How can a binder grip a surface where greasy side chains lie between charges of both signs? That is the problem posed by this site on a Vibrio tRNA-uridine aminocarboxypropyltransferase, where helices and loops mix exposed hydrocarbon with acids and arginines. Our binder is a nanobody. Every structure and outcome here is computed, and none comes from an experiment.

The target sequence is: MSRYCEQCGKTQYLCICQQSVRQTHRIKIIILQHPDEVKRPLSTAIIAKQNLQFCDILVGEDFSSDPRLNRRLEQYKGKIGVLFPTEDSGLIETVPRSAKTAIDAMIIIDGTWRKAYKMWQLAQALHVLPQFHLPESLKGNYRLRKAPSDNALSTVESIAALLAIAEDNQQASEQLHNVFDHMIERQMARIPDEVRARNYRT

The starting nanobody is: QVQLQESGGGLVQAGGSLRLSCAASGSISSDYVMGWYRQAPGKEREFVAAITYRGSTIYADSVKGRFTISRDNAKNTVYLQMNSLKPEDTAVYYCAVLDVAEGRFAYWGQGTQVTVSS

Structure prediction before any mutation:
């Protein structure tokens, strides 16, 4: 018997499937996921995949000539952006919504900052897309930075903020947050058992 | 590297209140959930409360309604307001940081003693 759920890939204890409910939304989410994220216990891209009607995960490190990415770039030509902070990126509030200029898909890169930055550098086709970043702080506490230490939101939290702000979708945003919070709650409740493994400083 | 400094422990009569603080210093490199655990003599360390970066709170059943966790993200500080304290709350209270991106507890404080007398 597998200790891992076959549908979401989490351990059975951290499985998110019972809490997951697919949400209707307009902006298609395309996640470029670093392979190291696939088996991380608390990776969050899978939460978006299980709870959003229109969400793709493409696993890889180098998307410079990836046919799966290229197909989506063609499908949404002129209507696709990327959520990645650069000197030229705009706030997510500025995502165009008019029928002729609407952004209908958003690319998100899932990885640690250094790995996500390398993936960004390799995928030069993304550099010509409209680039967006999240508000400096959703609670007034953050400044957006280019340094490796400046991003406090997980991938699913970034997607939740995107949907809440760019398409006014509070229902989908809250569902993503609820599943994320449930996963964290289960992890926090289990930590006394992990003390036996002596993997933590006390 | 991040270091955690707890403060606010002490001796209090049953029914009283204490407020614990945990300040994190150093470079923070990814998203964090901050929280409190406690360990009474002869018992295993147990979860008390946690708060996510966006402010969602999680409590152990034994403290719900009596304890309140909050955070000030500008100061990288988490607070635990403990009301209606009981002798069973006597323990060393540890601040902890869960690194969500890495899926593990990255940092633990050295602990602060809370003693509730009858």
């Amino acid at each position: 018997m597998s200790r891992y759920c076959e549908q979401c890939g989490k351990t059975q204890y951290l499985c998110i499937c019972q809490q997951s409910v697919r949400q209707t939304h307009r902006i298609k989410i395309i996640i470029l996921q670093h392979p190291d994220e696939v088996k991380r216990p608390l990776s969050t891209a899978i939460i978006a995949k299980q709870n959003l009607q229109f969400c793709d995960i493409l696993v890889g490190e180098d998307f410079s000539s990836d046919p799966r990415l290229n197909r989506r770039l063609e499908q949404y030509k002129g209507k696709i952006g990327v959520l990645f902070p650069t000197e030229d990126s705009g706030l997510i509030e500025t995502v165009p919504r008019s029928a002729k200029t609407a952004i209908d898909a958003m690319i998100i890169i899932d990885g640690t900052w250094r790995k996500a930055y390398k993936m960004w550098q390799l995928a030069q086709a993304l550099h010509v897309l409209p680039q967006f970043h999240l508000p400096e702080s959703l609670k007034g506490n953050y400044r957006l930075r280019k340094a490796p230490s400046d991003n406090a939101l997980s991938t699913v939290e970034s997607i939740a903020a995107l949907l809440a702000i760019a398409e006014d979708n509070q229902q989908a945003s809250e569902q993503l947050h609820n599943v994320f919070d449930h996963m964290i709650e289960r992890q926090m409740a289990r930590i006394p058992d992990e003390v036996r493994a002596r993997n933590y400083r006390t | 590297q991040v270091q955690l400094q707890e403060s606010g422990g002490g001796l209090v009569q049953a029914g009283g209140s204490l407020r614990l603080s945990c300040a994190a210093s150093g470079s923070i490199s990814s998203d964090y959930v901050m929280g409190w655990y406690r360990q009474a003599p002869g018992k295993e360390r147990e979860f008390v409360a946690a708060i996510t970066y966006r402010g969602s709170t999680i409590y152990a059943d034994s403290v719900k309604g009596r304890f309140t966790i909050s955070r000030d993200n500008a100061k990288n500080t988490v607070y635990l307001q403990m009301n209606s304290l009981k002798p069973e709350d006597t323990a060393v209270y540890y601040c902890a940081v869960l690194d969500v991106a890495e899926g593990r507890f990255a940092y633990w404080g050295q602990g602060t003693q809370v003693t509730v007398s009858s």

Numbering runs sequentially along each chain, without an antibody scheme. At the outset, binder V33, Y37, F47, A50 and L98 surround target M188, while binder R54 pairs with target D181. Edits are always in the binder, and each variant is compared with the parent, the best design so far.

What happens with S29N+D31N+V100T?

Prediction: Binding is greatly reduced. The variant cannot be placed reliably, so we have only the old contacts to go on. Binder D31 hydrogen-bonds to the backbone of target S154, and binder V100 rests against target F180 and I184. Threonine would bring a hydroxyl to that greasy patch, a plausible cost.

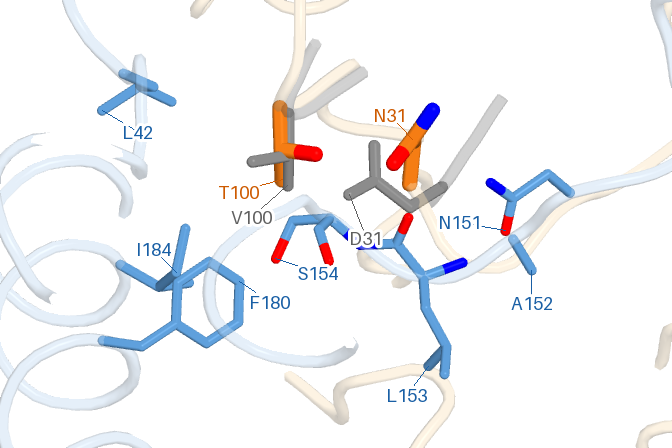
D31N and V100T are laid onto the parent's pose near target S154, F180 and I184, with old side chains gray, new ones orange and target residues blue. Each close-up shows one of several predicted models, with close polar atoms joined by dashes; the text counts only contacts that most of the models share.

How does S29N+S30P+I58F fare?

Prediction: A large gain makes this the parent. In CDR2, position 58 trades contact with target I184 for D181 and keeps E185, perhaps because a broad ring covers the carbon stems of both acids. N29 and P30 in CDR1 only graze the target loop around N151, while framework R45 reaches target V195. No edit can take sole credit.

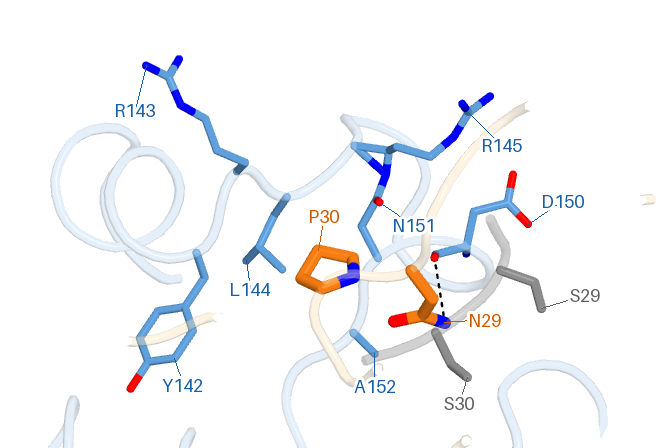
S30P and S29N appear near target R145, D150 and N151, with the old binder laid onto the new pose.

What about D31N+Y53W+R104D+A106P?

Prediction: Binding is improved, and all four edits carry forward in a shifted pose. In CDR3, R104 has no lasting partner, whereas D104 forms a salt bridge with target R40 and hydrogen bonds with L42 and Q187. P106 finds target I191. W53 leaves target N141 for L138 and L153 and hydrogen-bonds to E157, while N31 settles against target A152 and L153, removing a negative charge near E157.

Both S29N and D31N have now appeared in predicted gains, leaving V100T the likeliest source of the first loss.

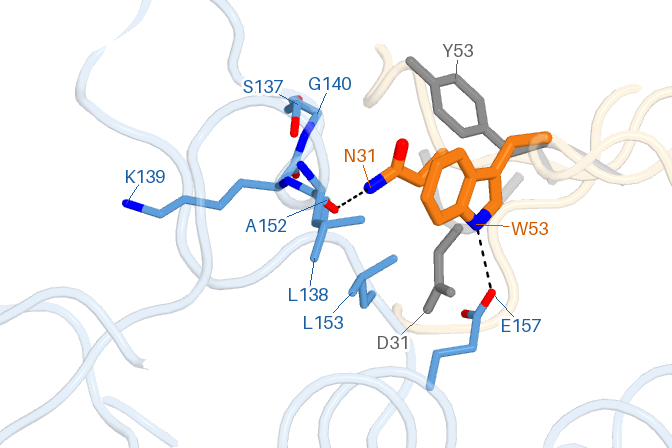
D31N and Y53W appear near target L138, L153 and E157, with the old binder laid onto the new pose.

Where does V33Y+F58E+G103L take us?

Prediction: This is expected to be a much weaker binder, with no dependable pose. Tyrosine may crowd target I184 and M188, where valine fits, and glutamate would face the target acids D181 and E185. Leucine might also disturb the turn where binder G103 hydrogen-bonds through its backbone to target R40.

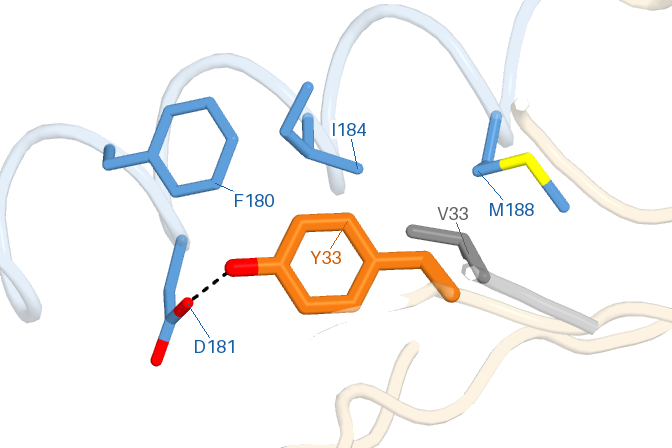
V33Y is shown with target F180, I184 and M188.

What follows from G35I+R54Q+L98I?

Prediction: The variant binds far more weakly. I35 presses against target M188, which G35 only brushes, but binder Y37 and A50 lose that methionine, suggesting that the added bulk displaces them. I98 keeps the leucine's partners, target L42 and M188. Q54 exchanges contact with target H177 for a hydrogen bond to E157.

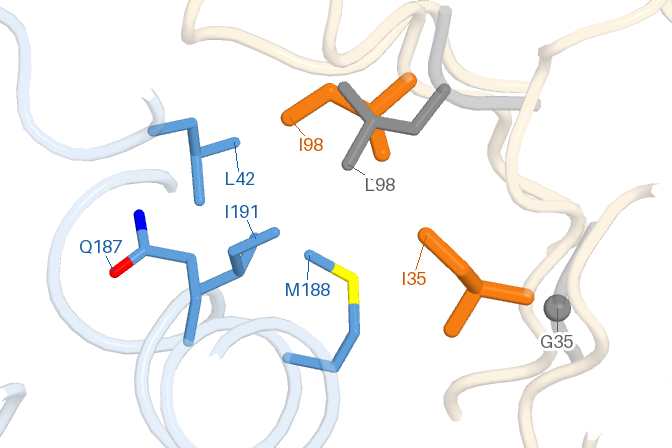
L98I and G35I are shown with target L42 and M188.

And if CDR3 receives A101D+E102R+D104T+F105T?

Prediction: Binding is essentially unchanged, and the parent stays. T104 lacks the salt bridge to target R40 but retains P41, L42 and Q187. R102 gives up target T112 and W113, and T105 loosens from target R198. Meanwhile, in a shifted pose, D101 makes a backbone hydrogen bond to target R40 and binder R54 pairs again with target D181. These changes may offset each other.

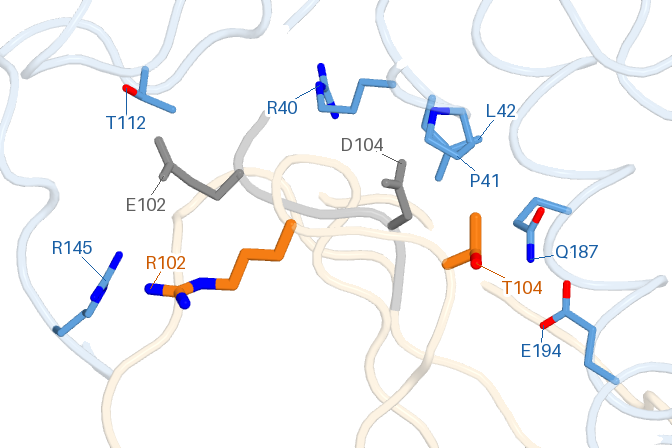
D104T and E102R are shown with target R40, L42, T112 and Q187.

What does N29F+P30I+F58K+L98F do?

Prediction: Binding is sharply reduced, and the nanobody docks differently. F29 moves from target A152 to R143, and I30 from G140 to E157. K58 leaves the target's acids for M188 despite its complementary charge, while F98 abandons target L42 and M188 for I191. With so much rearranged, no single cause stands out.

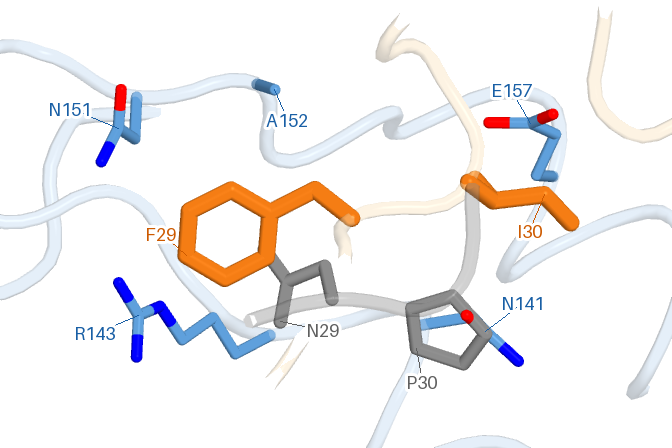
P30I and N29F appear near target R143, A152 and E157, with the old binder laid onto the new pose.

How about G26Q+M34W+P106L?

Prediction: The result is a large loss. Position 26 has no lasting contact either way, W34 merely grazes target M188, and L106 loses the proline's contact with target I191. The pose shifts, and binder N29 and N31 lose target A152 and L153, respectively. Position 34 normally points into a nanobody's core, so tryptophan might act by distorting the fold.

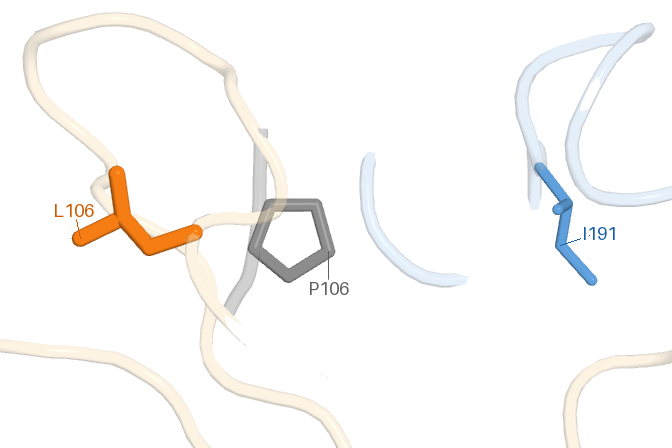
P106L is shown with target I191.

What comes of G35L+L98M+F105Y?

Prediction: A much weaker binder is expected. M98 preserves contact with target L42 and M188, and Y105 moves from target R198 to E194. L35 meets target M188 as binder V33, Y37 and A50 all lose it. This echoes G35I and suggests that glycine leaves room the methionine needs.

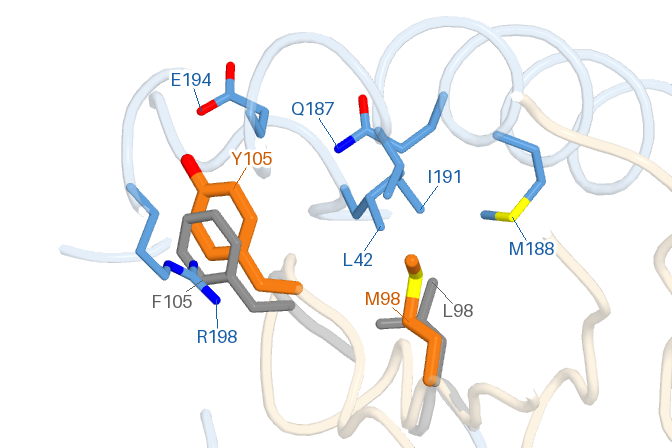
L98M and F105Y are shown with target L42, M188, E194 and R198.

What is the effect of P30K+F58G+P106G?

Prediction: Binding falls steeply, and no trustworthy pose emerges. The edits remove side chains that lie against target G140, D181, E185 and I191. Losing two prolines and adding two glycines also makes the chain more flexible, which could raise the cost of ordering it.

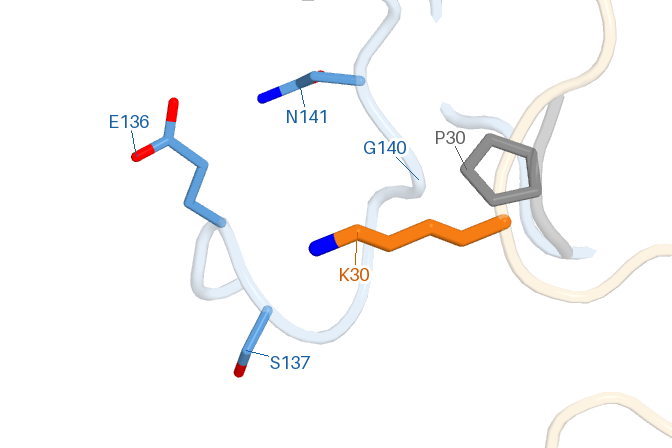
P30K is laid onto the parent's pose near target G140 and N141.

Suppose we make N29S+P30S+F58I+E102L?

Prediction: The variant binds much more weakly. The two serines only skim the target loop, and I58 keeps target E185 but loses D181. L102 gives up target T112 and W113, and binder G103 loses its hydrogen bond to target R40. Three of these edits undo our first gain, which supports that trio's value, though E102L clouds the comparison.

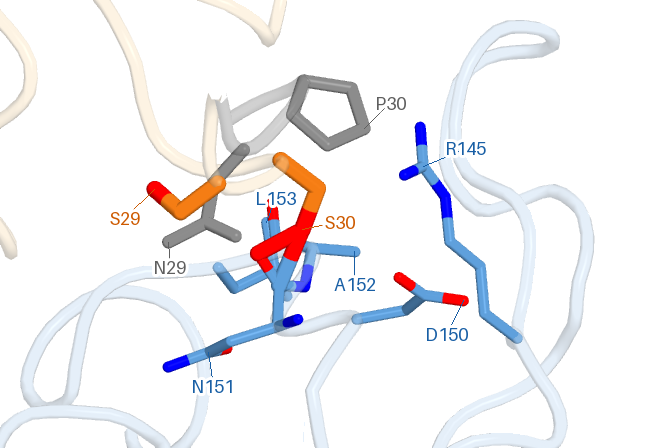
P30S and N29S appear near target R145, N151 and A152, with the old binder laid onto the new pose.

What should we expect from P30N+Y32N+T52I?

Prediction: This variant binds more tightly and becomes the parent. Where P30 rests against target G140, N30 hydrogen-bonds to target N151 and pairs backbone to backbone with D150. T52 only brushes the target helix, but I52 nestles against F180, D181 and I184, plausibly burying more hydrocarbon. Position 32 has no lasting contact before or after. As the pose shifts, binder R54 gains salt bridges to target E157 and D181.

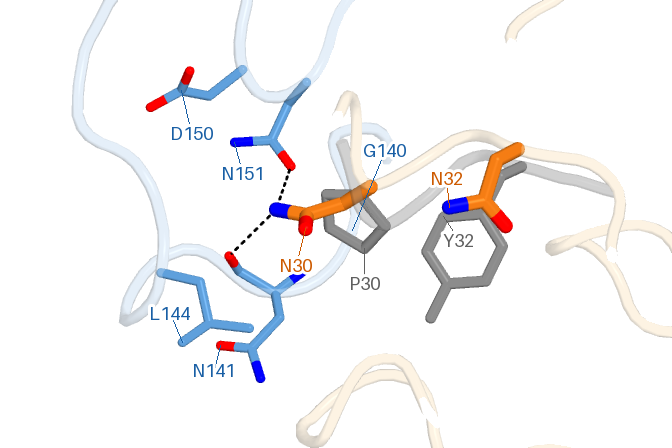
P30N and Y32N are shown with target G140, D150 and N151.

How does N30Y+A50G+F58V compare?

Prediction: Binding is greatly reduced. Y30 forfeits the hydrogen bonds to target D150 and N151, and binder N29 and N31 each lose one to that loop too. G50 scarcely reaches target M188, which alanine's methyl group contacts. V58, like isoleucine earlier, keeps target E185 but misses D181.

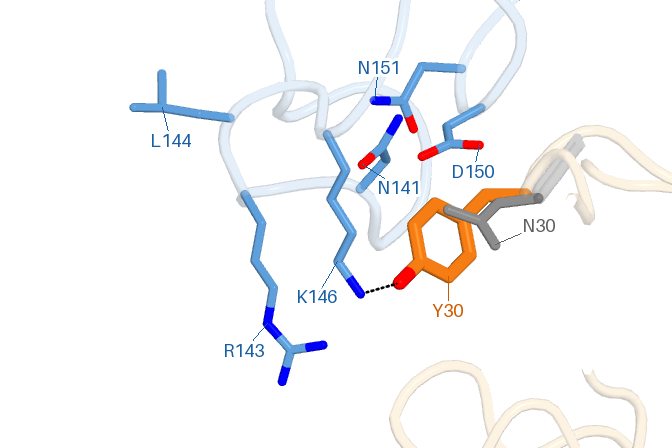
N30Y is shown with target N141, D150 and N151.

What happens with F58N+V100W+D104L?

Prediction: We see a large loss, with no reliable placement. N58 removes the ring beside target D181 and E185, and W100 may be too bulky against target F180 and I184. L104 cannot make polar side-chain contacts around target R40, although the earlier D104T variant suggests that charge alone is not the explanation.

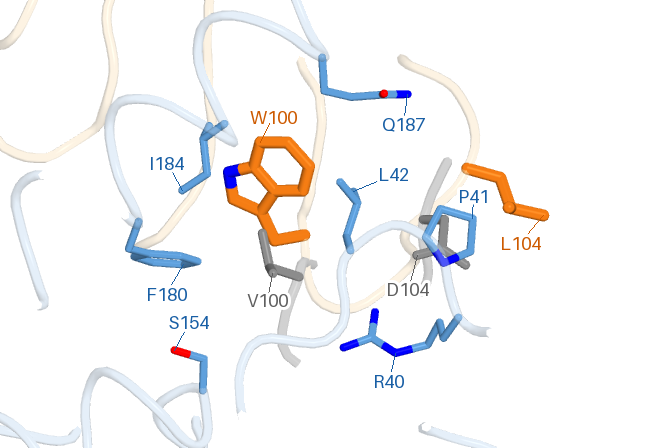
V100W and D104L are shown with target R40, L42, F180 and I184.

And I28F+N30Q+N31P?

Prediction: Binding holds about level, so the parent stays. F28 loses a faint contact with target D150, Q30 touches target N151 without the old hydrogen bonds, and P31 lets go of target N151, A152 and L153. The shifted pose brings binder F105 against target E194 and R198, which may compensate. The CDR1 hydrogen bonds therefore look replaceable.

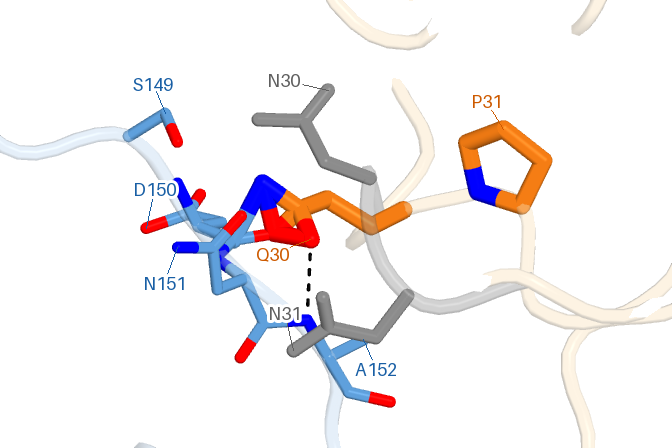
N30Q and N31P appear near target D150, N151 and A152, with the old binder laid onto the new pose.

What does W53V+R54N+A101T bring?

Prediction: Binding is reduced. V53 loses the tryptophan's contact with target L153 and hydrogen bond to E157. Short, neutral N54 gives up the salt bridges to target E157 and D181. T101 sits closer than alanine to target A152, L153 and S154, apparently without making up the difference.

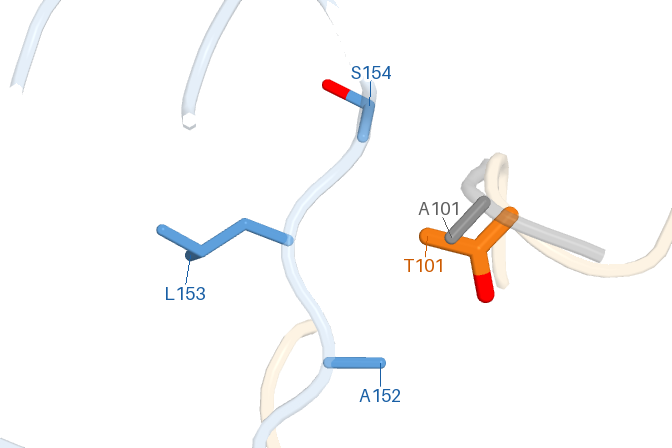
A101T is shown with target A152, L153 and S154.

The best design overall carries S29N+S30N+D31N+Y32N+T52I+Y53W+I58F+R104D+A106P. It has a confidently modelled interface and is predicted to bind far more tightly than the start.

Its sequence is: QVQLQESGGGLVQAGGSLRLSCAASGSINNNNVMGWYRQAPGKEREFVAAIIWRGSTFYADSVKGRFTISRDNAKNTVYLQMNSLKPEDTAVYYCAVLDVAEGDFPYWGQGTQVTVSS

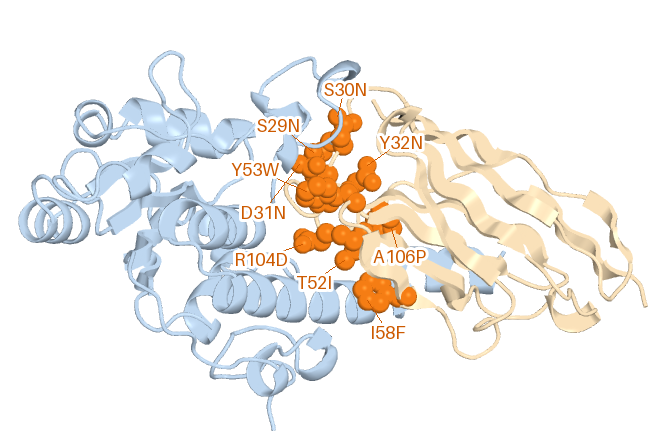
The final complex shows the target in pale blue and the binder in pale orange, with side chains that differ from the start as orange spheres.

So what does this target want? Because the edits came in groups, each preference is an inference. The predictions favor a fitted hydrophobic cradle for target M188, built from binder V33, Y37, F47, A50 and L98, with G35 leaving room. They favor medium-sized aliphatic side chains at binder 52 and 100 against target F180 and I184, and an aromatic ring at 58 across target D181 and E185.

Around that core, they favor binder W53 and R54 toward target E157, and a small polar residue such as aspartate at 104 beside target R40 and L42. Asparagines at binder 29 to 31 suit the backbone of the target loop from D150 to A152, though alternatives are tolerated. The predictions count against bulk at binder 33 or 35, a polar or oversized residue at 100, and giving up the ring at 58.